Designing a nanobody against a Granulicatella sensory transduction regulator

The target is the sensory transduction regulator from Granulicatella: MTAIIEQIDQLFKEKGLPLERRQAPDGNHIYTGVFSKPDAKPISFNIVIQDAEDIADFQIVYGELAYVTDYAKKPAVLEMLNELNMFKTGYYTAVLAGDGEIFAKCVSRIAKENVFPLYEMLVIGSNMSLALLPEIEKALA

The starting binder is this nanobody, numbered sequentially along its chain: QVQLVESGGGLVQAGGSLRLSCAASGSISSPYVMGWYRQAPGKQRELVAAILSNDKKAYADSVKGRFTLSRDNAKNTVYLQMNSLKPEDTAVYYCNVLRSRDYWGQGTQVTVSS

Co-folded model of the target and the binder:
Amino acid sequence: MTAIIEQIDQLFKEKGLPLERRQAPDGNHIYTGVFSKPDAKPISFNIVIQDAEDIADFQIVYGELAYVTDYAKKPAVLEMLNELNMFKTGYYTAVLAGDGEIFAKCVSRIAKENVFPLYEMLVIGSNMSLALLPEIEKALA
Amino acid sequence: QVQLVESGGGLVQAGGSLRLSCAASGSISSPYVMGWYRQAPGKQRELVAAILSNDKKAYADSVKGRFTLSRDNAKNTVYLQMNSLKPEDTAVYYCNVLRSRDYWGQGTQVTVSS
Repeated sequence: MTAIIEQIDQLFKEKGLPLERRQAPDGNHIYTGVFSKPDAKPISFNIVIQDAEDIADFQIVYGELAYVTDYAKKPAVLEMLNELNMFKTGYYTAVLAGDGEIFAKCVSRIAKENVFPLYEMLVIGSNMSLALLPEIEKALA
Repeated sequence: QVQLVESGGGLVQAGGSLRLSCAASGSISSPYVMGWYRQAPGKQRELVAAILSNDKKAYADSVKGRFTLSRDNAKNTVYLQMNSLKPEDTAVYYCNVLRSRDYWGQGTQVTVSS
């Protein structure tokens, strides 16, 4: 296990994050978890981190923010997402997948000298995802 | 909204073959990884075979050359062809898909008798 992954495991332990971890066939590390707050639906997320010694690429995905079942709404949904991406998502991109799922994703890098930015991106992404839920629900109503 | 349903398990003699299927209830666009894990009694769950987003396939060393992973995008189904089965392959086999959420099937039992 690389120094980056060891530091991340330690950081998540220190922050009290109950994330499940497994290794993908390509050697990358997958963390899965659920972000929840009182009176809100839980939001599932995952982190995929490159198994690298010095600089690791990572992605974070916040899933199932909504599910668009009416194909006729696709143009309006894409316009809404474009506006959210201009003003509300910051480091993340909100995307409509081919199966109708709306999810948010970021891709970035961390270095062995300081893995703390990964945790910062989780805090940012969790808050962003919560803020997006009512915007998305309103646009789909 | 995606549900995974495994099928194709059962009892087979050593040297035999089985084909496992994992059908998704909806289209899964661009999964990071999709594949199969297995868990034998008293053992930890282990990777068997998977397809990565770049279409690269990976297999556990213990199944290389015997198991073949494939997919049918039109049916949203992943297959595991298991040939030359050994008693050591006896386990519950689980389908897994990861994209935005980590999806797992309920598992299908494979039992290989000597």

All structures and binding effects here come from computation, not measurement.

Problem: Does the Asp102Asn mutant hold on to the target more tightly?

Solution: Seemingly not; its predicted grip loosens. In the binder's CDR3 loop, Asp102 forms a salt bridge with target Arg22 and rests against target Thr32. Asparagine keeps the Thr32 contact but offers Arg22 only a neutral hydrogen bond. Binder Tyr37 and Trp104 gain contact with that arginine, apparently without making up for the missing charge.

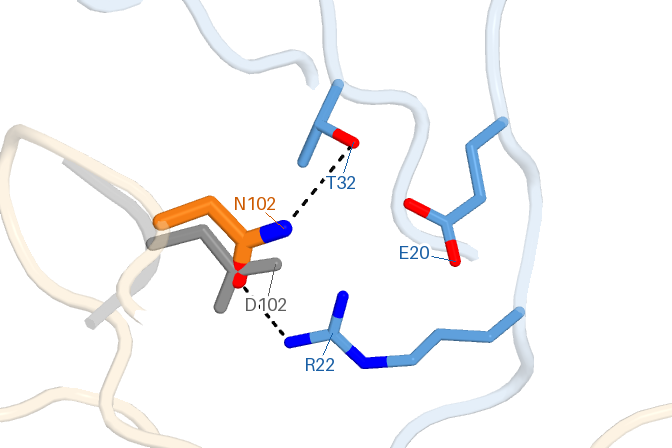
Asp102Asn, with the old side chain gray, the new one orange, and target Glu20, Arg22 and Thr32 blue. Here and below, any dashes link polar atoms that lie close in one sampled model; the discussion ignores those that don't recur across predictions.

Problem: What consequence does Asp102Ser/Tyr103Asp have for binding?

Solution: Predicted binding becomes much weaker. These CDR3 changes remove the side chains that make the salt bridge with target Arg22 and a hydrogen bond to target Glu64. The mutant cannot be placed reliably, so its contacts are unknown. The new aspartate might repel Glu64, but neither change can be blamed alone.

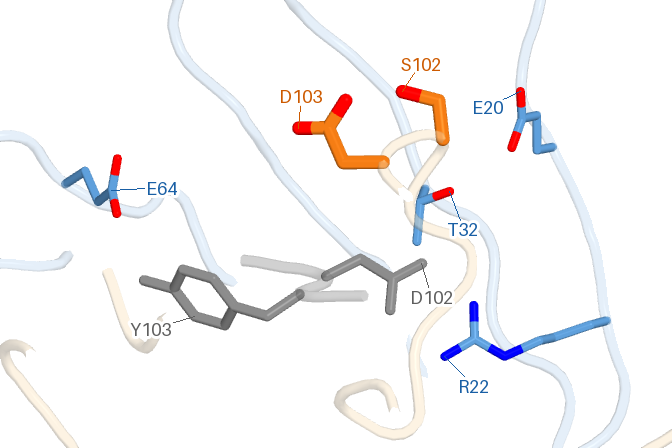
Asp102Ser/Tyr103Asp laid onto the working design's pose, with target Glu20, Arg22, Thr32 and Glu64.

Problem: What is the binding outcome of Leu98Trp?

Solution: A predicted reduction. Leu98 in CDR3 lies against target Ile30 and Asn46, and tryptophan also reaches target Arg22 and Thr32. Hydrogen bonds appear elsewhere, but binder Asn96 loses its bond to Arg22, binder Arg99 its backbone bond to Asn46, and binder Tyr32 its contact with Ile30. The large ring probably disturbs too many neighbours at once.

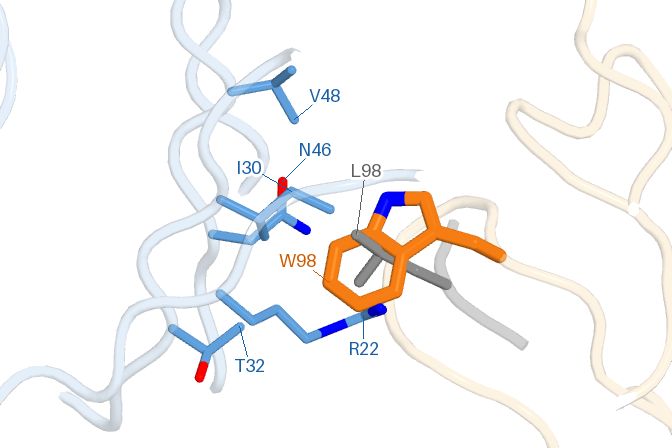
Leu98Trp with target Arg22, Ile30, Thr32 and Asn46.

Problem: Does the Leu98Met mutant grip the target more tightly?

Solution: Seemingly not; its modelled grip stays similar. Methionine touches target Ile30 and Asn46 just as leucine does, while binder Tyr37 and Trp104 gain contact with target Arg22. A flexible hydrophobic side chain of similar volume appears to do the same job. The working design keeps leucine.

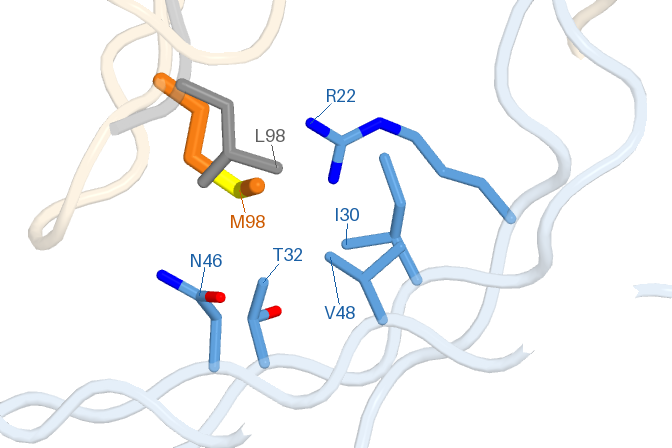
Leu98Met with target Arg22, Ile30 and Asn46.

Problem: What does Leu98Val do to binding?

Solution: Binding is predicted to weaken. No dependable bound structure emerges, so there are no new contacts to compare. Valine is shorter than leucine and branches next to the backbone, so it may fall short of target Ile30 and Asn46.

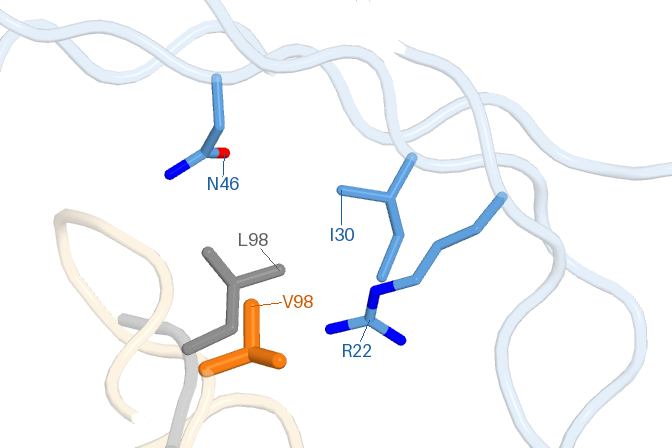
Leu98Val with target Arg22, Ile30 and Asn46.

Problem: What is the binding outcome of Asp102Glu?

Solution: A computed reduction. Glutamate preserves the salt bridge with target Arg22, but in this mutant no longer rests against target Thr32. Taken with the asparagine mutant, this suggests that the position needs both a negative charge and the short reach of aspartate.

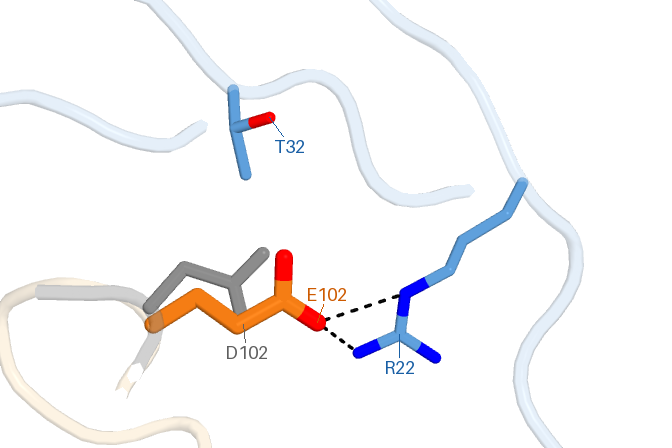
Asp102Glu with target Arg22 and Thr32.

Problem: Does the Arg99Lys mutant hold the target more firmly?

Solution: Seemingly yes; its predicted grip tightens. Like arginine, lysine at this CDR3 position forms salt bridges with target Asp99 and Glu101 and a backbone hydrogen bond to target Asn46. The only addition is a contact between binder Tyr37 and target Arg22, so the contacts do not clearly explain the gain. Lysine's compact charged tip may suit the acidic pair better. Arg99Lys enters the working design.

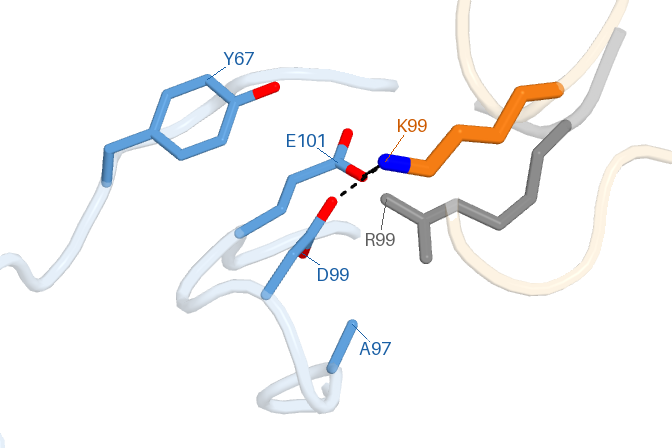
Arg99Lys with target Tyr67, Asp99 and Glu101.

Problem: What consequence does Ser100Thr have for binding?

Solution: Modelled binding becomes stronger. Ser100 in CDR3 hydrogen-bonds to target Glu101 and, through its backbone, to target Asn46. Threonine keeps both bonds and also nestles against target Val61, Glu101 and Phe103. Its extra methyl group probably fills a partly hydrophobic space, outweighing the loss of the backbone bond from binder Lys99 to Asn46. Ser100Thr joins Arg99Lys in the working design.

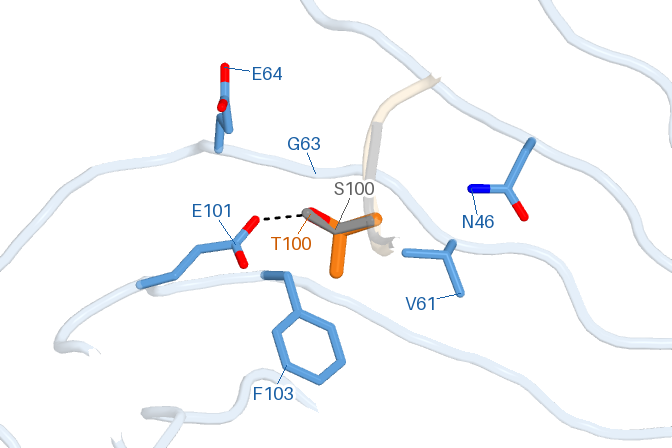
Ser100Thr with target Asn46, Val61, Glu101 and Phe103.

Problem: What is the binding outcome of Leu98Phe?

Solution: No meaningful shift is predicted. Phenylalanine keeps leucine's contacts with target Ile30 and Asn46 and adds target Thr32, while binder Tyr103 gains a hydrogen bond to target Tyr67. In exchange, binder Tyr37 and Asn96 each lose an interaction with target Arg22, and binder Asp102 no longer leans on Thr32. Gains and losses seem to cancel, and leucine stays.

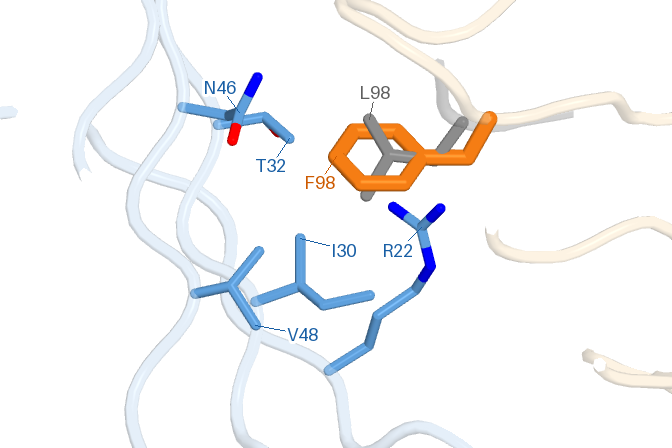
Leu98Phe with target Arg22, Ile30, Thr32 and Asn46.

Problem: Does the Ser27Ala/Ser29Asp mutant hold on more tightly?

Solution: Seemingly not; its computed grip stays similar. In CDR1, position 27 only grazes target Asp99, whether as serine or alanine. Binder Ser29 hydrogen-bonds to that same residue, whereas aspartate simply lies against it. This part of the loop appears tolerant, and neither change is carried forward.

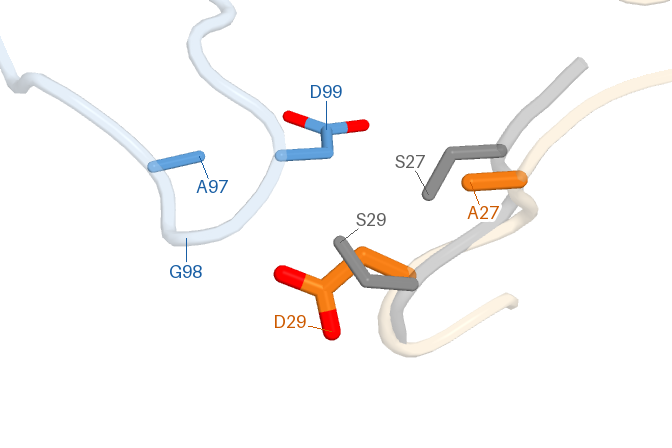
Ser27Ala/Ser29Asp with target Ala97, Gly98 and Asp99.

Problem: How does Arg101Lys/Asp102Tyr affect binding?

Solution: Binding is expected to become much weaker. In the working design's CDR3, Arg101 touches target Ser44 and forms a salt bridge with target Glu64, while Asp102 engages target Arg22 and Thr32. The mutant has no trustworthy placement on the target. Swapping an acid for a bulky neutral ring is a plausible cause, given the other changes at 102, but the lysine's share cannot be separated.

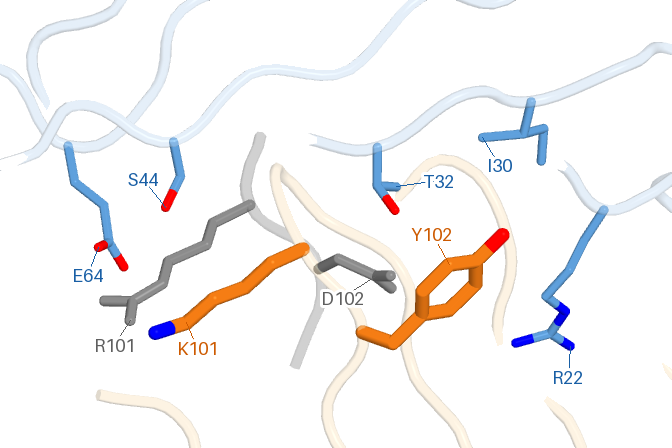
Arg101Lys/Asp102Tyr with target Arg22, Thr32, Ser44 and Glu64.

Problem: What is the binding outcome of Val33Tyr?

Solution: A predicted reduction. Val33 in CDR1 only brushes target Pro25 and Ile30. Tyrosine covers target Ala24, Pro25, Asp26 and Ile30 and hydrogen-bonds to target Asp26 and Asn28. However, binder Tyr32 loses its own bonds to those two residues, along with its Ala24 contact. The new tyrosine seems to take over its neighbour's partners at a net cost.

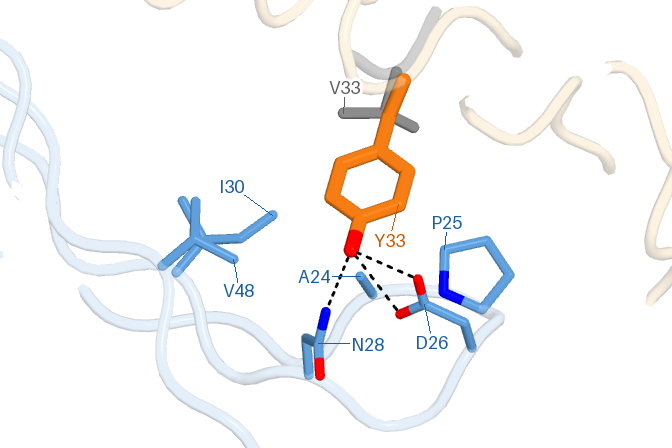
Val33Tyr with target Ala24, Pro25, Asp26, Asn28 and Ile30.

Problem: Does the Ala58Glu mutant grip the target more firmly?

Solution: Seemingly not; its modelled grip loosens. Ala58 in CDR2 sits against target Pro25, as does the glutamate, and binder Val33 and Leu47 also settle against that proline. The contacts do not explain the decline. One possibility is that a charged group is poorly suited to this nonpolar patch.

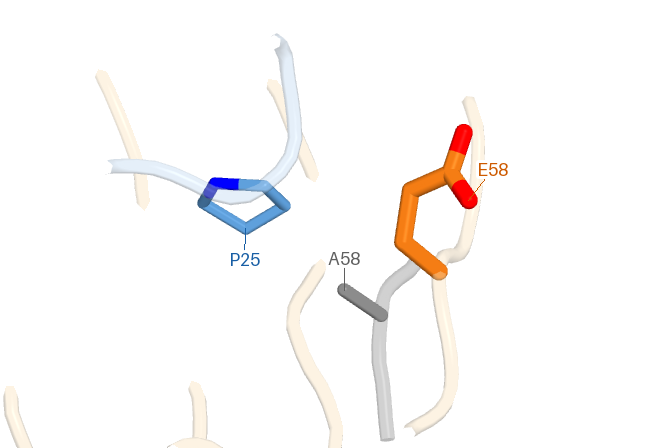
Ala58Glu with target Pro25.

Problem: What consequence does Ser27Gln/Asp102Glu have for binding?

Solution: Predicted binding becomes weaker. Like serine, glutamine at binder position 27 hardly reaches target Asp99. Glutamate at 102 reproduces aspartate's salt bridge with target Arg22, its hydrogen bond and close fit with target Thr32, and its proximity to the like-charged target Glu20. The contacts thus offer no explanation. The result echoes Asp102Glu alone, though Ser27Gln may contribute.

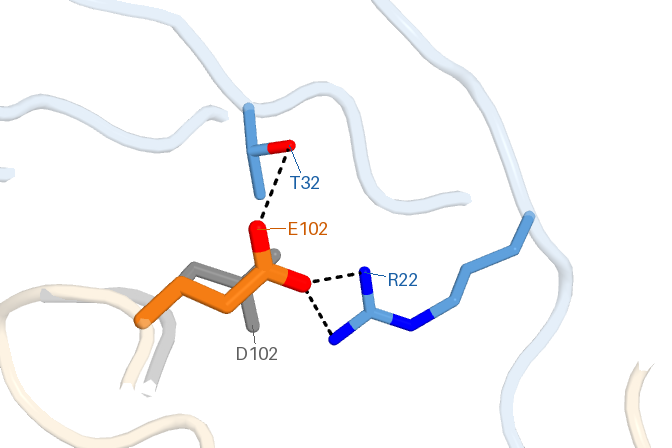
Asp102Glu with target Arg22 and Thr32.

Problem: What is the binding outcome of Val33Phe/Asp55Gly?

Solution: A predicted improvement. Where valine makes only glancing contact, phenylalanine lies against target Ala24, Pro25 and Ile30. Binder Tyr32 gives up Ile30 but keeps its hydrogen bonds, perhaps because this ring has no competing hydroxyl. In the binder's framework, Tyr37 gains a hydrogen bond to the backbone of target Gln23, Leu47 meets Pro25, and Trp104 meets target Arg22. Position 55 in CDR2 makes no lasting target contact before or after. The contacts point to phenylalanine, but glycine could help through charge or loop shape, so the credit belongs to the pair. Both enter the working design.

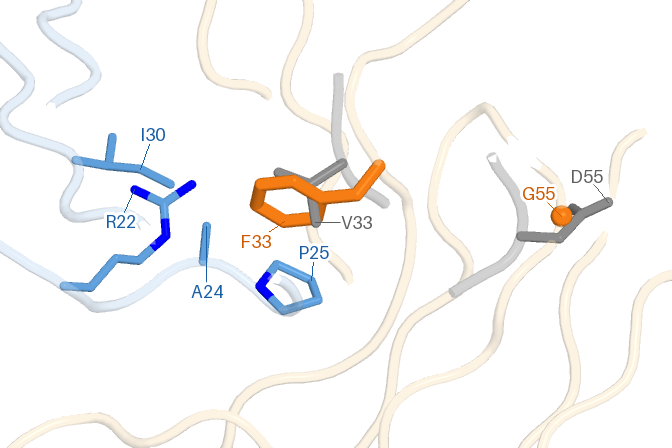
Val33Phe/Asp55Gly with target Arg22, Ala24, Pro25 and Ile30.

The best design overall carries Val33Phe/Asp55Gly/Arg99Lys/Ser100Thr. It has a confidently modelled interface and is predicted to bind far better than the starting nanobody.

Its sequence is: QVQLVESGGGLVQAGGSLRLSCAASGSISSPYFMGWYRQAPGKQRELVAAILSNGKKAYADSVKGRFTLSRDNAKNTVYLQMNSLKPEDTAVYYCNVLKTRDYWGQGTQVTVSS

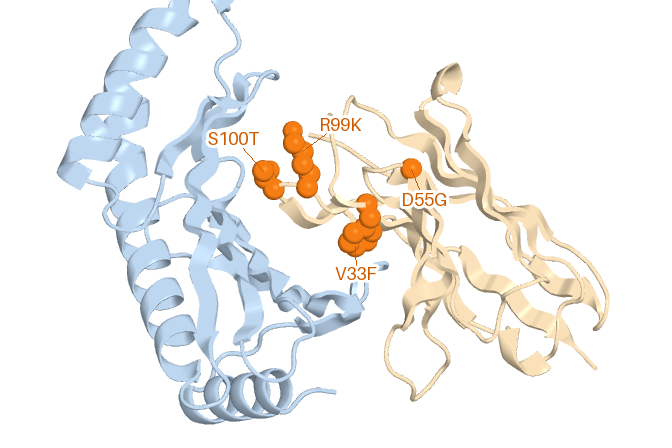
The whole final complex, with the target pale blue, the binder pale orange, and side chains that differ from the start as orange spheres.

Against this target, the predictions favor a CDR3 that matches the charges on the target's strands. Binder Lys99 pairs with target Asp99 and Glu101, binder Arg101 and Tyr103 engage target Glu64, and binder Asp102 pairs with target Arg22, which binder Tyr37, Asn96 and Trp104 also contact. Threonine suits binder position 100, keeping serine's hydrogen bonds while reaching target Val61 and Phe103. Binder position 98 calls for a hydrophobic side chain of intermediate size, with leucine, methionine and phenylalanine faring about equally.

Around target Pro25, the predictions favor a nonpolar surface made of binder Phe33 (tested only alongside Gly55), Leu47, Ala50, Leu52 and Ala58, with binder Tyr32 left free to hydrogen-bond to target Asp26 and Asn28. In the binder, they disfavor replacing Asp102, even with glutamate or asparagine, as well as valine or tryptophan at 98, glutamate at 58 and tyrosine at 33. A larger side chain is best judged by what its neighbours lose as well as by what it gains.